Biochemist: An arginine stands out among the acidic and hydrophobic strand residues at this site on type I 3-dehydroquinate dehydratase from Enterobacteriaceae.

The target is: MFNIMIRKFGEMTFEKAGVARTEEEAMSLVLVALRSSPEIIDAEYVAAEGEIKEIKAVAKELGVKGFRKLKLSRESYVIGKQGQYLDENSAIVLLNKITRYGFQIEQYKTCFELYEKGLLDTLTIVRA

The starting minibinder is: SEEERLRRKIRFEVYFIMNLLRRYIPHAEGETRRELERLYEILKRNPTPDPEEFERLQERYARLSEQFLSEYYERRLQ

Folding the sequences together gives this model.
Amino acid sequence: MFNIMIRKFGEMTFEKAGVARTEEEAMSLVLVALRSSPEIIDAEYVAAEGEIKEIKAVAKELGVKGFRKLKLSRESYVIGKQGQYLDENSAIVLLNKITRYGFQIEQYKTCFELYEKGLLDTLTIVRA
Amino acid sequence: SEEERLRRKIRFEVYFIMNLLRRYIPHAEGETRRELERLYEILKRNPTPDPEEFERLQERYARLSEQFLSEYYERRLQ
Repeated sequence: MFNIMIRKFGEMTFEKAGVARTEEEAMSLVLVALRSSPEIIDAEYVAAEGEIKEIKAVAKELGVKGFRKLKLSRESYVIGKQGQYLDENSAIVLLNKITRYGFQIEQYKTCFELYEKGLLDTLTIVRA
Repeated sequence: SEEERLRRKIRFEVYFIMNLLRRYIPHAEGETRRELERLYEILKRNPTPDPEEFERLQERYARLSEQFLSEYYERRLQ
């Protein structure tokens, strides 16, 4: 099973546009998405399962300290720690990966207008 | 200001496009690969194009990315 994820011009995050049962269907739906609207800049398909490892790996590669699972009914994680600096490009990469894999961001104790300042305290992500 | 917001959006979009090109180029072949590489170099030299130039570059990217993905997926499905 695959999620079809799209990002529109001027948006920094992906949103879920559909689901496919096979990789072949997923490829077709990605092309349909790119052809359907000129505002869709990026479309991808991702496996619907096992993706938290990918998010964790990217966070670690970007130097983010702190990655904890929350004990909530909905699958949730806290990323980062107080006072951590993450430059603008690294923040964009992290947010892209999070939303690409079907998580939404609950902005909590974070300056995610950071695209000007590059600061990351913590953020909470929740499976959408 | 509106102008500063637009320039910031363009800067973000250029970074996104360059990241996508870096992912696509190794899997591209023939003329499509050459065109993707050329676009990547243009953006690398000018990562803050003015809005009119960015509009042209974004249109070129949109065409090339669809072309690449169509070719790449077709190879994968054979």

Structural biologist: Every structure and outcome here is computed, with nothing measured at the bench. Each trial compares a binder replacement with the incumbent, the best design so far.

Biochemist: Is the Arg8Asn variant a weaker or stronger partner?

Structural biologist: Neither, by prediction, so the incumbent stays. Arg8, on helix 1, forms a salt bridge with target Glu116, while asparagine finds no lasting contact. That bridge seems dispensable.

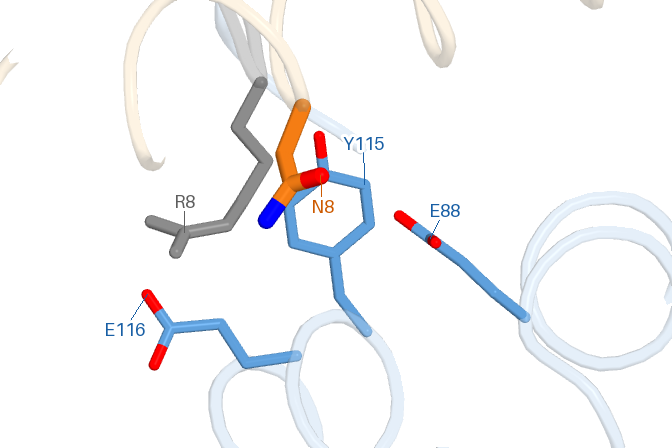
Arg8Asn, with the old side chain gray, the new one orange, and target Glu88, Tyr115 and Glu116 blue. Only one of the repeated predictions is pictured each time, with dashes for its possible hydrogen bonds; the text counts only contacts that most of the models share.

Biochemist: Weaker or stronger: the binder with Tyr73Val?

Structural biologist: Much weaker, as modelled. On helix 3, Tyr73 rests against target Met27, Val30, Leu31 and Tyr45. The variant has no reliable placement, perhaps because valine cannot span that hydrophobic patch.

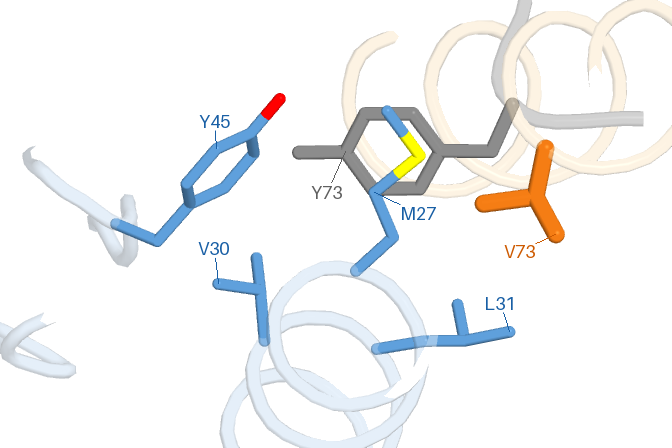
Tyr73Val beside target Met27, Val30, Leu31 and Tyr45.

Biochemist: Is Arg76Leu an upgrade?

Structural biologist: No, a large predicted downgrade. This helix 3 arginine pairs with target Glu23 and lies against Met27. Leucine offers hydrocarbon without the charge, which may explain its uncertain docking.

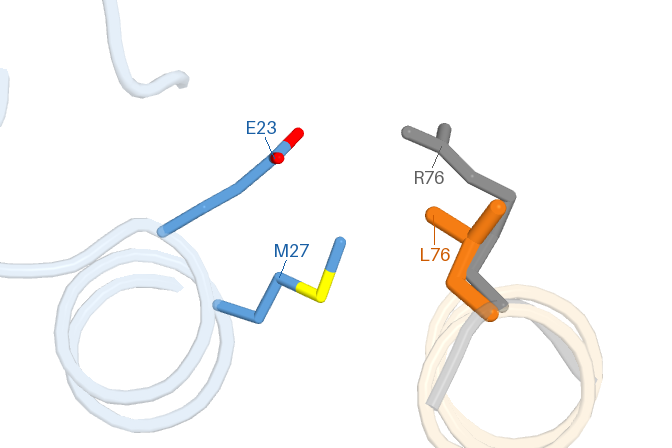
Arg76Leu overlaid on the earlier pose, near target Glu23 and Met27.

Biochemist: Can I order Phe16Leu without worrying about losing binding?

Structural biologist: No, binding is expected to drop. The helix 1 ring nestles among target Arg7, Met12, Ile92 and Asn96. Leucine probably fills that space less well, and no convincing complex emerges.

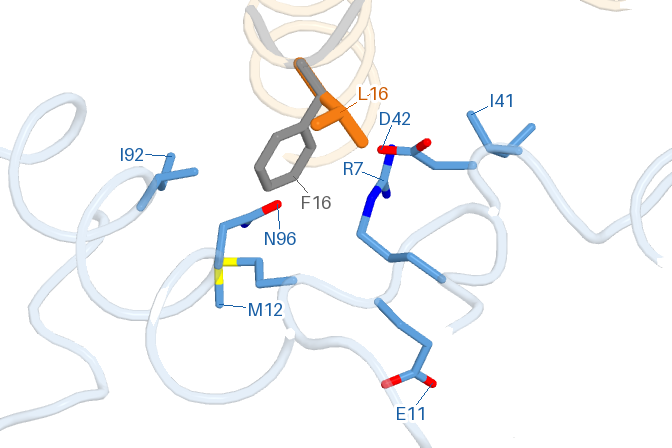
Phe16Leu overlaid on the earlier pose, among target Arg7, Met12, Ile92 and Asn96.

Biochemist: Does Glu13Val confer improved recognition of the target?

Structural biologist: No, predicted recognition worsens sharply. From helix 1, Glu13 bridges to target Arg7, touches Phe9 and hydrogen-bonds to the Gly10 backbone. Valine's side chain can make neither polar interaction, and the variant's placement is unresolved.

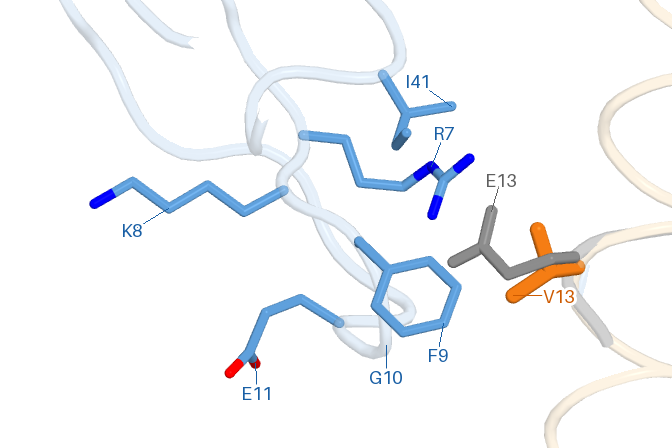
Glu13Val overlaid on the earlier pose, near target Arg7, Phe9 and Gly10.

Biochemist: Does Glu13Arg make a weaker or stronger partner?

Structural biologist: Far weaker, the prediction suggests, with no dependable pose. A positive charge replaces the partner of target Arg7. Together, the two trials suggest this position needs its carboxylate.

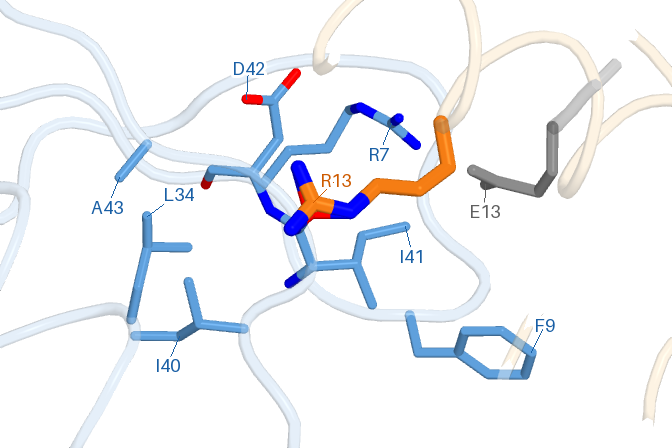
Glu13Arg with target Arg7, Phe9, Ile41 and Asp42.

Biochemist: Weaker or stronger with Leu20Glu?

Structural biologist: Predicted to be much weaker. Leu20, on helix 1, leans on target Asp42. Glutamate would put like charges together, a plausible reason the variant cannot be placed reliably.

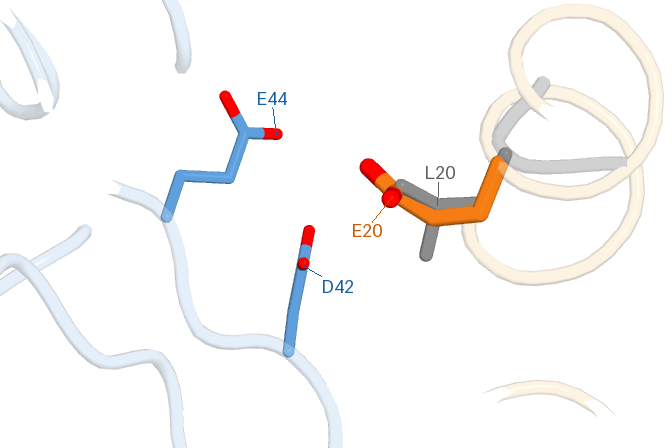
Leu20Glu overlaid on the earlier pose, beside target Asp42 and Glu44.

Biochemist: Would Arg23Tyr be an upgrade?

Structural biologist: No, a steep computed downgrade, with the docking left in doubt. Arg23, on helix 1, pairs with target Glu44 despite sitting near target Arg100. Losing that pairing apparently outweighs any relief from repulsion.

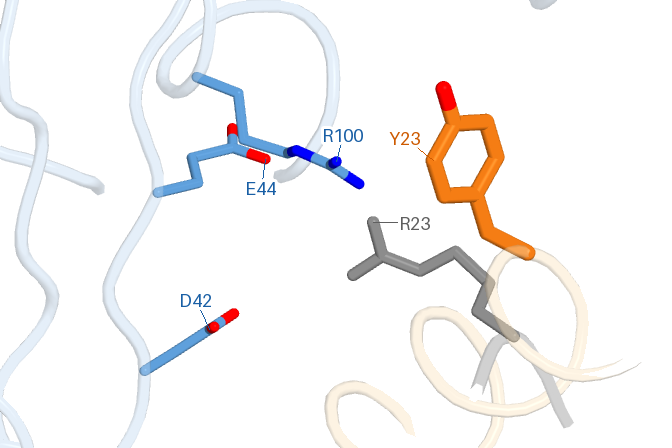
Arg23Tyr with target Asp42, Glu44 and Arg100.

Biochemist: Can I order Ala62Arg without risking binding?

Structural biologist: Yes, binding is predicted to improve. Alanine here on helix 3 has no stable contact. Arginine reaches target Pro38 and hydrogen-bonds to the backbone of Leu34, Ser37, Pro38 and Ile40, whose carbonyls probably suit its donor groups. Although binder Phe16 loses target Met12, this becomes the incumbent.

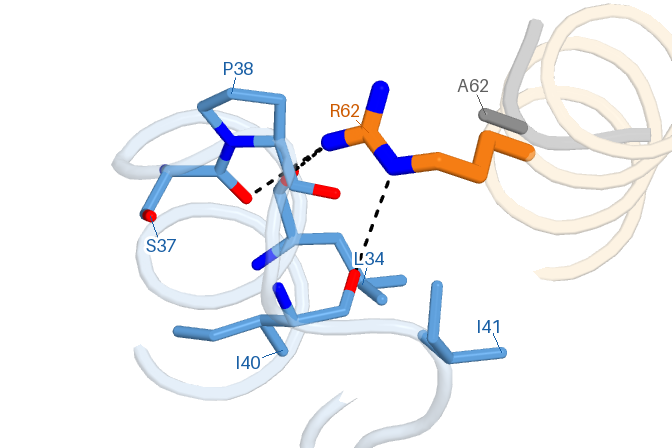
Ala62Arg beside target Leu34, Ser37, Pro38 and Ile40.

Biochemist: Does Tyr61Val improve recognition?

Structural biologist: Yes, modelled recognition improves, and the replacement is kept. The helix 3 tyrosine only grazes target Ile41 and Asp42, whereas compact valine settles against Ile41, seemingly a better hydrophobic fit. Binder Gln58 gives up Ile41, but Phe16 regains target Met12, and Arg23 adds a bridge to target Asp42 and packing against Arg100.

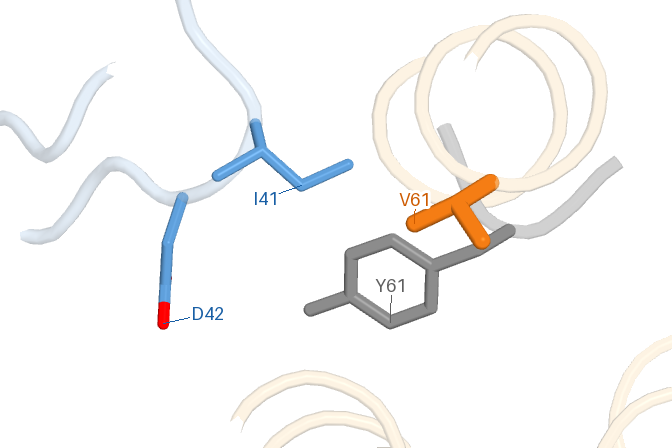
Tyr61Val beside target Ile41 and Asp42.

Biochemist: Is the Leu20Met variant a weaker or stronger partner?

Structural biologist: Apparently neither, as computed. Both uncharged side chains rest on target Asp42. Binder Tyr24 gains a hydrogen bond to that aspartate, and Gln58 and Ser65 to the target backbone at Pro38 and Ile41, without evident benefit. The incumbent keeps leucine.

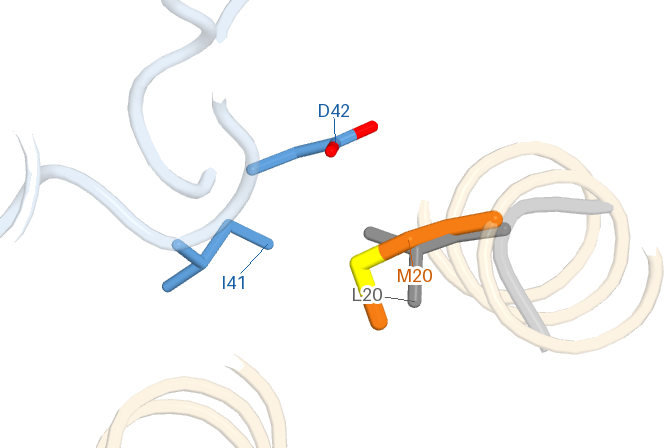
Leu20Met near target Ile41 and Asp42.

Biochemist: Weaker or stronger: the binder with Ile17Val?

Structural biologist: Stronger in the prediction, making it the incumbent. On helix 1, isoleucine merely brushes target Ile41 and valine merely brushes target Arg7, which explains little. The smaller residue may let helix 3 settle, since binder Leu57 now meets target Phe9, Ser65 meets Leu34, and Gln58 hydrogen-bonds to the Pro38 backbone.

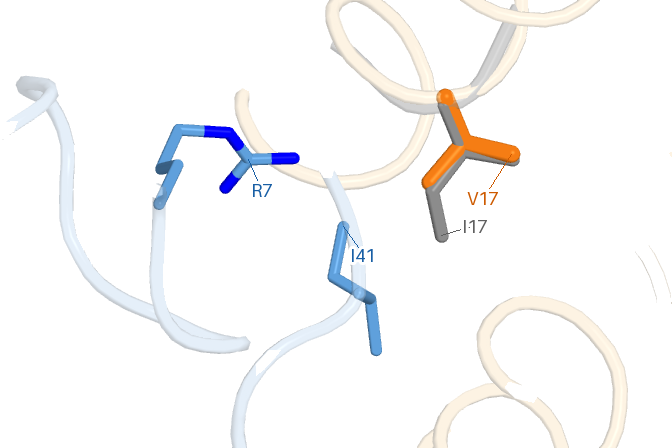
Ile17Val with target Arg7 and Ile41.

Biochemist: Is Glu66Gln an upgrade?

Structural biologist: No, a major predicted downgrade. Glu66, on helix 3, touches target Leu34 and Arg35, forming a salt bridge with the latter. Glutamine keeps Leu34 but trades Arg35 for Pro38 and backbone hydrogen bonds at Ser37 and Ile40. Binder Phe12 and Tyr24 gain contacts, yet Lys9 loses target Gly10, and Glu13 loses target Arg7 and Phe9. The charge may hold the wider interface in register.

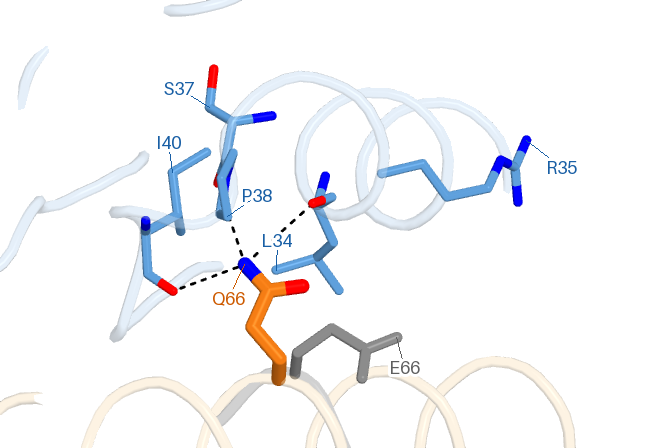
Glu66Gln, with the old binder overlaid on the new pose, near target Leu34, Arg35 and Pro38.

Biochemist: Can I order Ser65Met and count on keeping binding?

Structural biologist: No, expected binding falls heavily. This helix 3 serine touches target Leu34 and hydrogen-bonds to the Ile41 backbone. Methionine contacts Leu34, Ile41 and Asp42 but loses that bond. Its bulk may also displace helix 1, where Arg11 takes over from Arg8 at target Glu88, and Tyr15 shifts from target Val93 to Asn89.

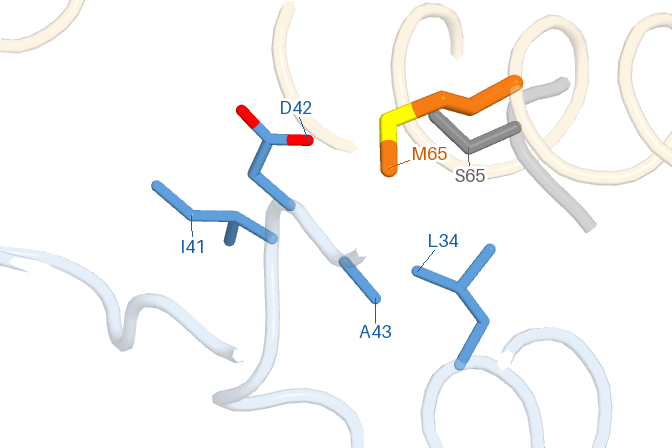
Ser65Met beside target Leu34, Ile41 and Asp42.

Biochemist: Does Tyr73Arg confer better recognition?

Structural biologist: No, computed recognition is far worse, and no trustworthy pose remains. Arginine is long but charged. Since it fares poorly as valine does, the target patch around Met27 and Leu31 seems to prefer a broad aromatic surface.

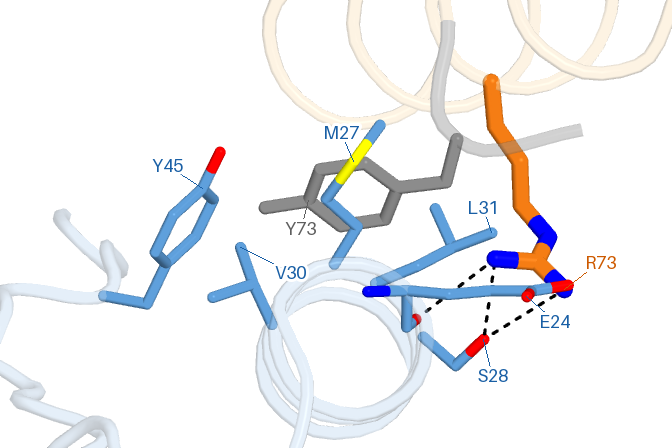
Tyr73Arg with target Met27, Val30, Leu31 and Tyr45.

Biochemist: Is the Val61Gln variant a weaker or stronger partner?

Structural biologist: Weaker, by prediction, so valine stays. Glutamine exchanges packing against target Ile41 for a hydrogen bond to its backbone. Binder Lys9, Gln58 and Arg62 gain contacts, but Phe12 loses target Asn89, Leu57 loses Phe9, and Gln58 loses its bond to Pro38. Compact hydrophobic packing apparently serves better here.

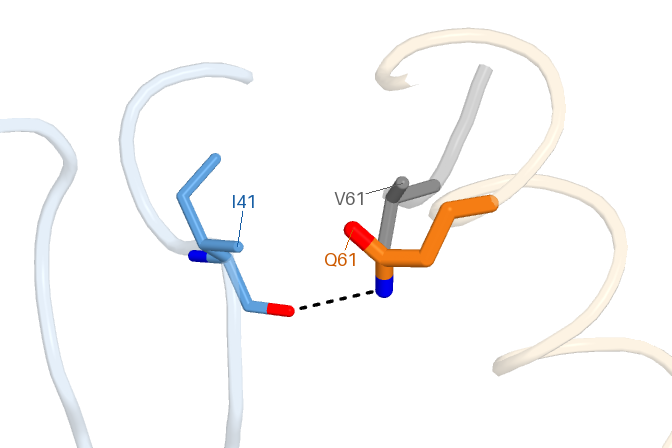
Val61Gln beside target Ile41.

Biochemist: Which design is best overall?

Structural biologist: The one carrying Ala62Arg, Tyr61Val and Ile17Val, predicted to be far better than the start: SEEERLRRKIRFEVYFVMNLLRRYIPHAEGETRRELERLYEILKRNPTPDPEEFERLQERVRRLSEQFLSEYYERRLQ

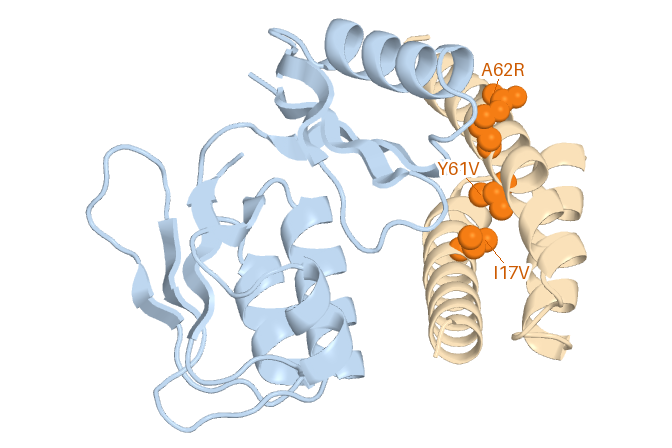
The final complex, with the target pale blue, the binder pale orange and the changed side chains as orange spheres.

Biochemist: What does this target want from a binder?

Structural biologist: The predictions favor aromatic rings at binder positions 16 and 73, facing the target patches around Ile92 and Met27. They also favor complementary charges, with binder Glu13, Arg23, Glu66 and Arg76 opposite target Arg7, Glu44, Arg35 and Glu23, respectively.

Around target Ile41, they prefer a binder with arginine at 62 to reach backbone carbonyls, compact valines at 17 and 61, a small hydrogen-bonding serine at 65, and leucine or methionine at 20. They argue against replacing those rings, removing those charges, putting an acid at 20, or adding bulk at 61 or 65, even when a replacement brings new contacts.